The surface this nanobody covers is a face of β-strands, studded with tyrosines and bordered by loops, on a C2 domain-containing protein from Linnemannia. Every structure and every effect on binding described here is computed rather than measured.

Target sequence: MLHLHTDSVLEVTVHSAHGLEKVERLGQNDPYVRLSVDVDNDKQYKKFKTETKSNSADPSWEQSFDIREVEDKHTDLYVEVLDEDKGADAPIAYTAIPLNQVKEAHNHSLSARFDLYNKHGVAQGEISLTLRIVQPGQESSGRITYDGNFQKAVRRGSRSCS

Starting nanobody: QVQLVESVGGLVQPGDSLRLSCAASGPDFRIGVMAWFRQVPGKEREFVSHITVLGWTNYADSVEGRFTISRDSAKRTVYLQMNTLAPEDTAAYYCAASSRLVVSSDDEDLWESWGQGTLVTVSS

The predicted pose of the binder on its target:
């Protein structure tokens, strides 16, 4: 029964991904991750993105973000893995993490490997994330955050479609 | 359940283009993915294309390169731009929606809402 307030923060650490589908014709992907809780707000996709890891199917980022202005109307954290390219970035995989799973977790903190899905909706690879809701007056994790301010996502748990 | 209303289809010549739209209305229904299917009378309904709320798209092999799906989240509307139409594209086109972000293209039971369909005829 946790309610989000204007001072609430969704802390997200993007650890690593594994088993990413190859979308480059030559070499491996150059993956990065972007996050949002509001899919209709393009500004957040620009703010909450990791560095690109060149030529990797199993990238490790270990980057943290503080997503503010998260409200009870926001149902999920949207997570996208993209391949950085000189032309247009190419989609690799996506997932969505229901925020209710974080609200209901012990200490409002959820660390897990989440299934990723390719553009056909087929499970392909995993992403390791830690999500934590910090309420007013709670101590922050103390992690270094990257240039984060906020926007949009949705998730239905960590199960494969078959 | 959300209600889906397709635009009016049409009768066109081979090589023509046509754009279909499908607008969603109704109570607070989260849409994770919208899709187009088509059906020729006497045949099974077949997948044409889908687009997720994140803008990720998928196409049946038979239409890839000729059809483009897109969405306008503010209007809760999906579009199907059909280029280089041929007589084999003649069918009733149906819009479908699901609240689930992840859908197997082979599982029609995952589609929670369907439009009434709109006829597209490409003359032979």
């Amino acid at each position: 029964m946790l309610h989000l307030h204007t001072d609430s923060v969704l802390e997200v650490t993007v650890h690593s991904a594994h088993g990413l589908e190859k979308v480059e014709r030559l070499g491996q992907n150059d993956p990065y991750v972007r996050l949002s809780v509001d899919v209709d707000n393009d500004k957040q996709y620009k703010k909450f993105k990791t560095e690109t890891k060149s030529n990797s199917a199993d990238p490790s980022w270990e980057q943290s973000f503080d997503i503010r202005e998260v409200e009870d109307k926001h149902t999920d954290l949207y997570v996208e893995v993209l391949d950085e390219d000189k032309g247009a970035d190419a989609p690799i995989a996506y997932t969505a993490i229901p925020l209710n799973q974080v609200k209901e977790a012990h200490n409002h903190s959820l660390s897990a490997r989440f299934d990723l899905y390719n553009k056909h909706g087929v499970a392909q690879g995993e992403i390791s994330l830690t999500l934590r809701i910090v309420q007013p007056g709670q101590e922050s994790s103390g992690r270094i955050t990257y240039d984060g301010n906020f926007q949009k996502a949705v998730r239905r748990g960590s199960r494969s479609c078959s | 359940q959300v209600q889906l209303v397709e635009s009016v289809g049409g009768l066109v010549q081979p090589g023509d283009s046509l754009r279909l739209s499908c607008a969603a209305s109704g109570p607070d229904f989260r849409i994770g993915v919208m899709a187009w299917f088509r059906q020729v009378p006497g045949k099974e309904r077949e997948f044409v294309s889908h687009i997720t709320v994140l803008g990720w798209t998928n196409y049946a092999d038979s239409v890839e390169g000729r059809f483009t799906i897109s969405r306008d989240s503010a209007k809760r509307t999906v579009y199907l731009q059909m280029n280089t139409l041929a007589p084999e594209d003649t069918a009733a086109y149906y819009c479908a929606a699901s609240s689930r972000l992840v859908v197997s293209s082979d599982d029609e039971d995952l589609w929670e809402s369907w439009g009434q369909g709109t006829l597209v005829t490409v003359s032979s």

Residues are numbered sequentially along each chain, with no antibody numbering scheme. In the starting model, the binder's CDR2 lays Val53, Leu54 and Trp56 across the target's strands around Tyr78, Glu80 and Tyr94, while its Asn58 reaches the target's His120. In CDR3, Leu101 sits against the target's Tyr78, Tyr94 and Ala96, and Val102 against Tyr117. Arg30 in CDR1 forms a salt bridge with the target's Asp76. The starting design is the first running best, and each mutant is built on, and compared with, whichever design holds that place.

R100W with L101D leaves the nanobody a weaker binder, by prediction. In CDR3, Trp100 finds the target's Arg155, Gly157 and Ser158, where Arg100 had no steady partner. Asp101, however, gives up the leucine's contacts with both tyrosines and brings a negative charge close to the target's Asp76, and the pose shifts. Repulsion and lost hydrophobic contact plausibly outweigh anything the tryptophan adds.

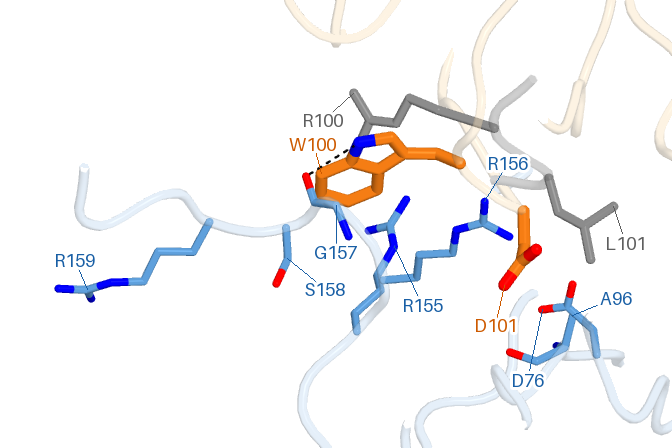
L101D and R100W near the target's Asp76, Ala96 and Arg155 to Arg159, with old side chains in gray, new ones in orange and target residues in blue. In every panel, a dashed line is a polar contact in that particular model; a bond that most other predictions lack is treated as absent in the text.

The L54Y/V102F variant's predicted affinity for the target decreases sharply. The model cannot place this mutant reliably, so there are no new contacts to read. Both mutations put an aromatic ring where a smaller aliphatic side chain lay against target tyrosines. Crowding is a reasonable guess, though either position could be responsible.

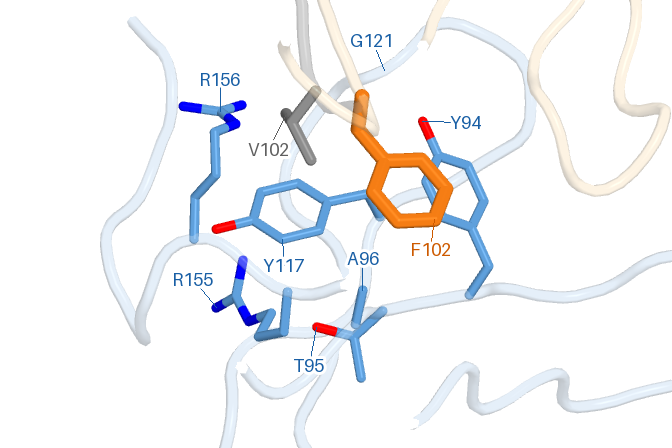
V102F laid onto the earlier design's pose, near the target's Tyr94, Tyr117 and Gly121.

The short version for R30K plus N58A: likely much better binding. Lys30 keeps the salt bridge to the target's Asp76. Ala58 loses the asparagine's hydrogen bond to the target's His120 but still rests against it. The binder's His50 now meets His120 too, and Val102 reaches the target's Gly121, although framework Ser73 loses a hydrogen bond to the target's Asp40. A smaller residue at 58 may let that histidine loop settle closer, but the two mutations cannot be credited separately. Both carry forward in the new running best.

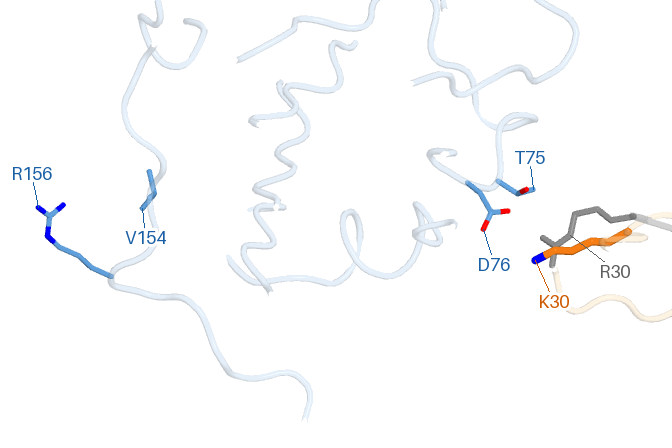
R30K beside the target's Thr75 and Asp76.

The L101V/V102I variant should bind the target more tightly than the running best. Val101 keeps the target's Tyr78 and Ala96, and trades side-chain contact with Tyr94 for a backbone hydrogen bond to it. Ile102 touches the same Tyr94, Tyr117 and Gly121 as the valine did. Nearby, the binder's Ser105 gains a backbone-to-backbone hydrogen bond with the target's His120, and Ala58 reaches Lys119. Moving one carbon's worth of bulk along CDR3 seems to seat the loop better, and both mutations are kept.

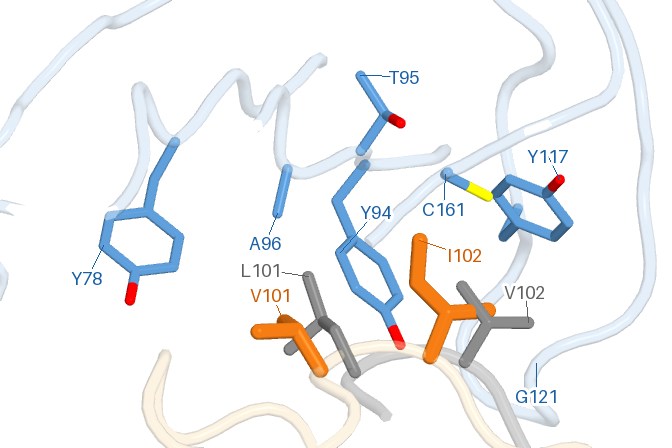
L101V and V102I among the target's Tyr78, Tyr94, Ala96 and Tyr117.

With L54I and W56L, predicted binding deteriorates versus the running best. Ile54 keeps most of the leucine's contacts, missing only the target's Val39. The bigger change is at 56, where tryptophan hydrogen-bonds to the target's Glu80 and spreads over Pro91, Ile92, Ala93, Tyr94 and Lys119. Leucine has neither the broad ring nor the NH donor, and reaches just Pro91 and Tyr94, which probably explains the drop.

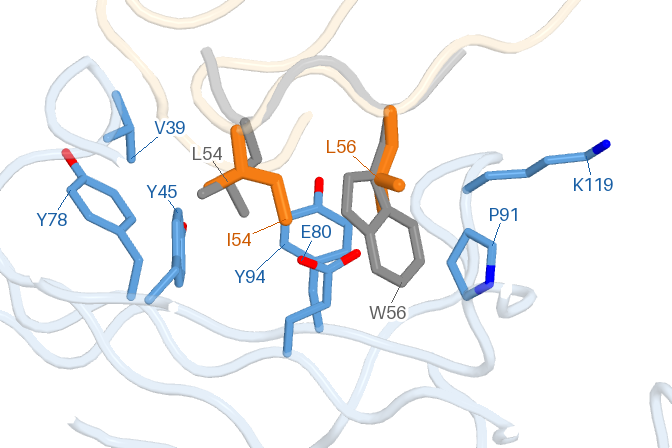
L54I and W56L near the target's Tyr78, Glu80, Pro91 and Tyr94.

V101R with I102S leaves the nanobody a far weaker binder in the model, with no trustworthy docked position. The old side chains covered the target's Tyr78, Ala96, Tyr94 and Tyr117. A long, charged arginine and a small, polar serine are presumably poor substitutes on that hydrophobic patch, even with the target's Asp76 close by.

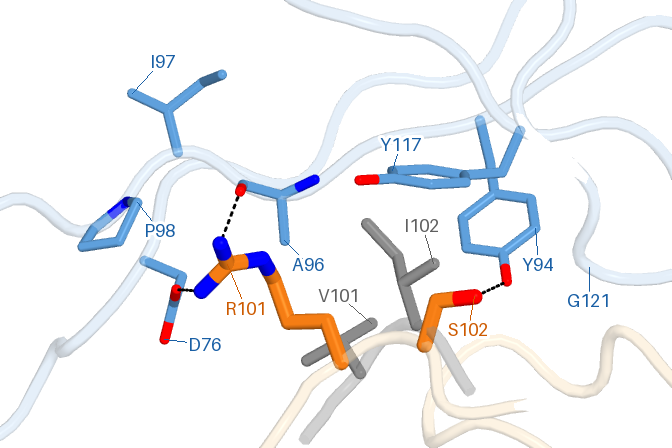
V101R and I102S near the target's Asp76, Tyr94, Ala96 and Tyr117.

The Y59R/I102V variant's computed affinity decreases. In CDR2, Tyr59 only grazed the target's His120, and Arg59 has no steady contact. Val102 holds on to the target's Tyr117 but loses Tyr94 and Gly121, and a new salt bridge from framework Lys75 to the target's Asp40 does not make up the difference. This suggests that isoleucine's extra carbon is useful, although the arginine may contribute to the loss.

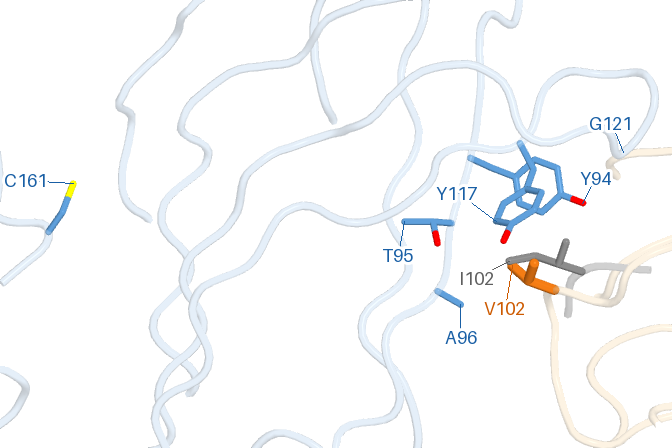
I102V beside the target's Tyr94, Tyr117 and Gly121.

The short version for V53I plus L110Q: likely better binding. Val53 was only brushing the target's Val39 and Tyr78, whereas the longer isoleucine makes solid contact with both. The binder's Lys30 also gains a hydrogen bond to the target's Thr75. Position 110 in CDR3 has no steady target contact as either residue, so better filling at 53 is the more natural explanation, though it is not isolated. Both mutations join the running best.

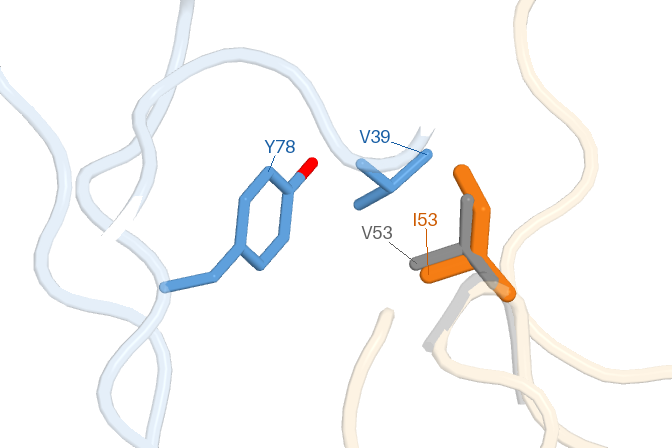
V53I against the target's Val39 and Tyr78.

The I53N/S104R variant should bind about as well as the running best. Asn53 still touches the target's Val39 and swaps hydrophobic contact with Tyr78 for a hydrogen bond, apparently a fair exchange beside a tyrosine's hydroxyl. In CDR3, Arg104 merely skims the target's loop around His120 and Gly121, much as serine did. Neither mutation is kept.

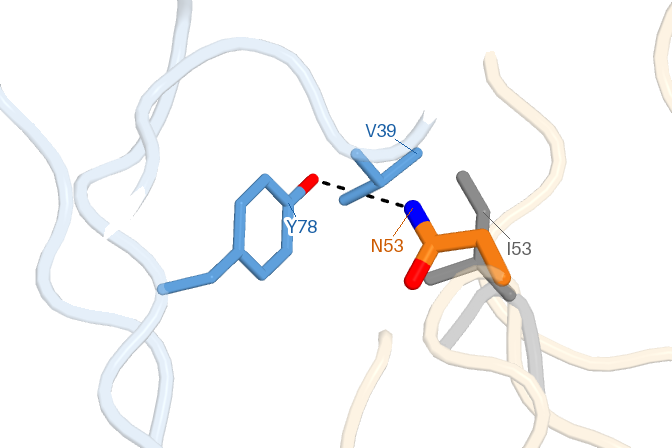
I53N next to the target's Val39 and Tyr78.

With T57A and S104P, predicted binding holds steady. Position 57 in CDR2 hardly reaches the target's Lys119 before or after, and Pro104 has no steady contact. The binder's Ser105 loses its backbone bond to His120, while Val103 gains one to the target's Tyr94. These changes may cancel, and the running best stays as it is.

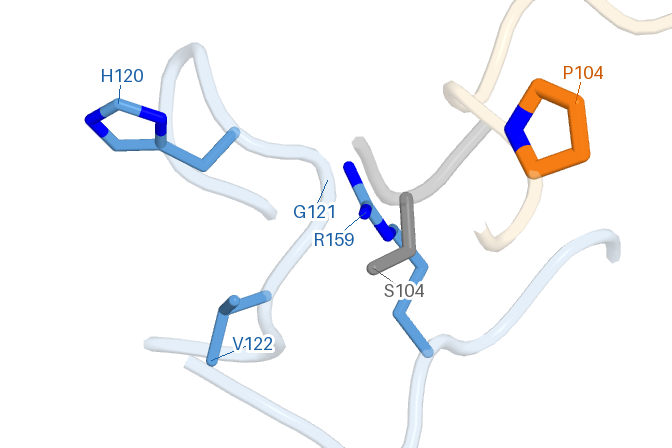
S104P near the target's His120, Gly121 and Val122.

K30F with I53W leaves the nanobody a much weaker binder, according to the prediction. Lys30 had a salt bridge to the target's Asp76 and hydrogen bonds to Thr75 and Tyr78. Phenylalanine can make none of these and leans on Val39 instead. Trp53 extends to the target's Tyr94, but the binder's Leu54 comes off Tyr78. Lost polar anchoring and a crowded CDR2 could both be at work.

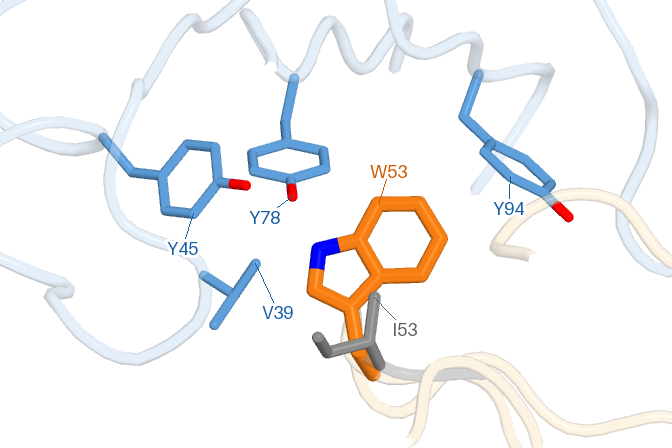
I53W among the target's Val39, Tyr45, Tyr78 and Tyr94.

The L54A/S99A variant's modelled affinity falls steeply. Leu54 spanned the target's Val39, Tyr78, Glu80 and Tyr94, and alanine reaches only Val39. The pose shifts, and the binder's Val101 loses its backbone bond to Tyr94. Since position 99 in CDR3 has no steady contact either way, the gap left by the leucine is the likelier cause.

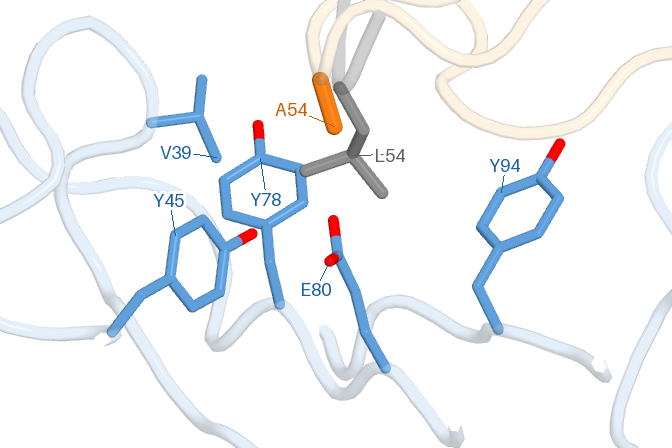
L54A with the target's Val39, Tyr78, Glu80 and Tyr94.

The short version for H50Y plus A58D: likely no change in binding. In CDR2, Tyr50 keeps the histidine's hydrogen bond to the backbone of the target's Lys119 and adds one to Gly121, but no longer rests on His120. Asp58 hydrogen-bonds to His120, while the binder's Ser105 loses its backbone bond there. It looks like an even trade of polar contacts, and neither mutation carries forward.

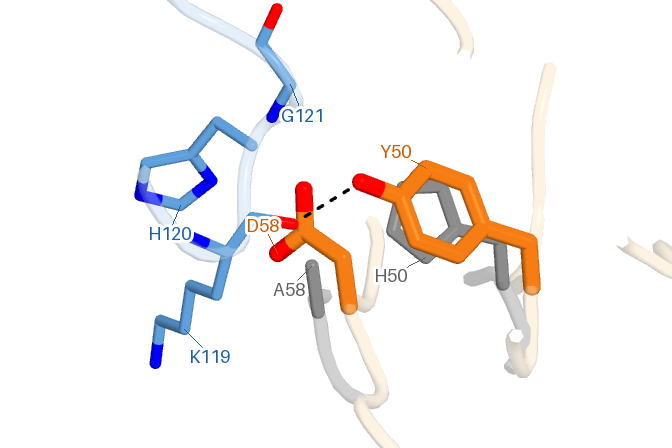
H50Y and A58D beside the target's Lys119, His120 and Gly121.

The A58N/V101L variant, which restores two starting residues, should bind less tightly than the running best. Asn58 regains its hydrogen bond to the target's His120, Leu101 regains side-chain contact with Tyr94, and framework Arg71 and Ser73 engage the target's Asp40. Yet the binder's His50 and Ser105 both lose their hold on His120. A close fit around that histidine may be worth more than the added contacts.

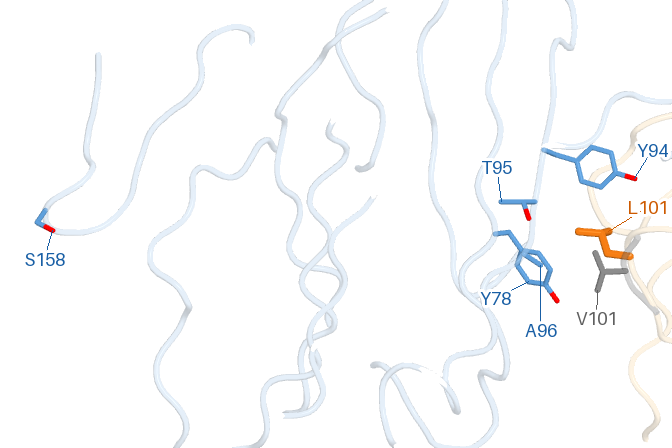
V101L near the target's Tyr78, Tyr94 and Ala96.

With A58Y and S105L, predicted binding deteriorates badly. Tyr58 touches the target's His120 but not Lys119, and Leu105 only grazes His120, without serine's backbone bond. The binder's His50 loses both Lys119 and His120, and Trp56 no longer lies against the target's Glu80. Two enlarged side chains probably wedge the binder away from this loop.

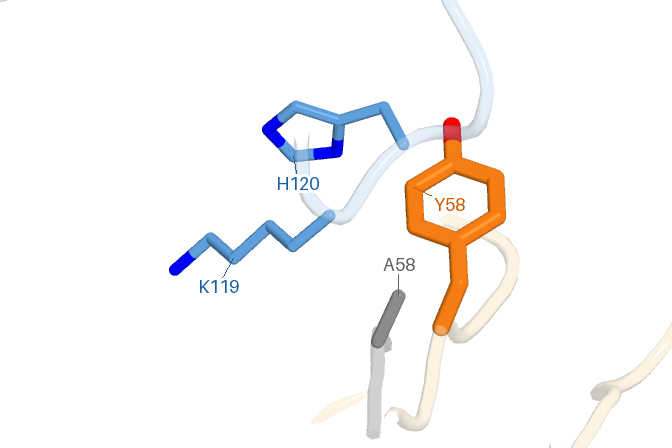
A58Y next to the target's Lys119 and His120.

K30R with V101I leaves the nanobody an equally good binder, as modelled. Arg30 keeps the salt bridge to the target's Asp76 and the hydrogen bond to Thr75, though not the one to Tyr78. Ile101 preserves the valine's contacts and also touches Asp76. Both conservative mutations seem tolerated, but the running best is unchanged.

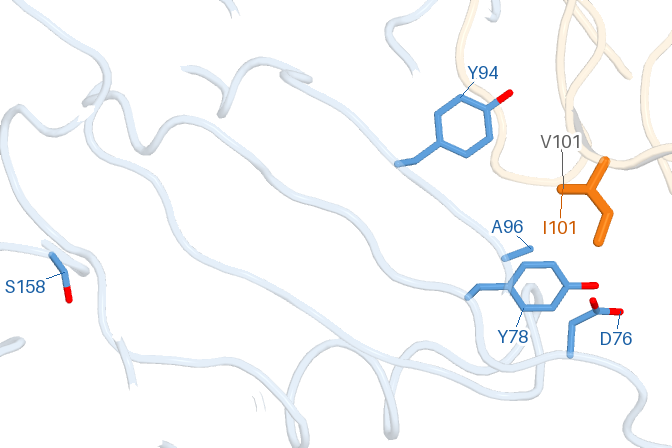
V101I among the target's Asp76, Tyr78, Tyr94 and Ala96.

The best design overall carries R30K, V53I, N58A, L101V, V102I and L110Q. Its interface is modelled with confidence, and it is predicted to bind far better than the starting nanobody.

Final sequence: QVQLVESVGGLVQPGDSLRLSCAASGPDFKIGVMAWFRQVPGKEREFVSHITILGWTAYADSVEGRFTISRDSAKRTVYLQMNTLAPEDTAAYYCAASSRVIVSSDDEDQWESWGQGTLVTVSS

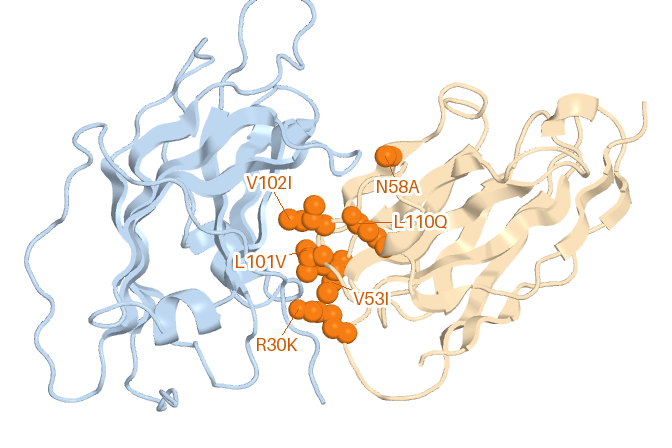
The whole final complex, with the target in pale blue, the binder in pale orange and side chains that differ from the start as orange spheres.

So what does this target want? Because the mutations came in pairs, single-position preferences are inferences. The predictions favor well-fitted hydrophobic cover over the target's Tyr78, Tyr94, Ala96 and Tyr117. On the binder, that means leucine at 54, a β-branched valine or isoleucine at 101, and isoleucine at 102, along with Trp56, which supplies both a broad ring and a hydrogen bond to the target's Glu80. Position 53 suits a medium-sized side chain, either isoleucine or a hydrogen-bonding asparagine.

At the edges, they favor lysine or arginine at binder position 30, facing the target's Asp76, and a compact residue at 58. Alanine there goes with His50 and the Ser105 backbone sitting close to the target's His120, and aspartate is tolerated alongside Tyr50. Binder positions 57 and 104 look permissive, and extra bonds to the target's Asp40 are no sign of better predicted binding.

The changes to avoid, going by these predictions, are a charge at binder position 101, loss of the positive charge at 30, smaller side chains at 54, 56 or 102, and bulky replacements at 53, 54, 58, 102 or 105.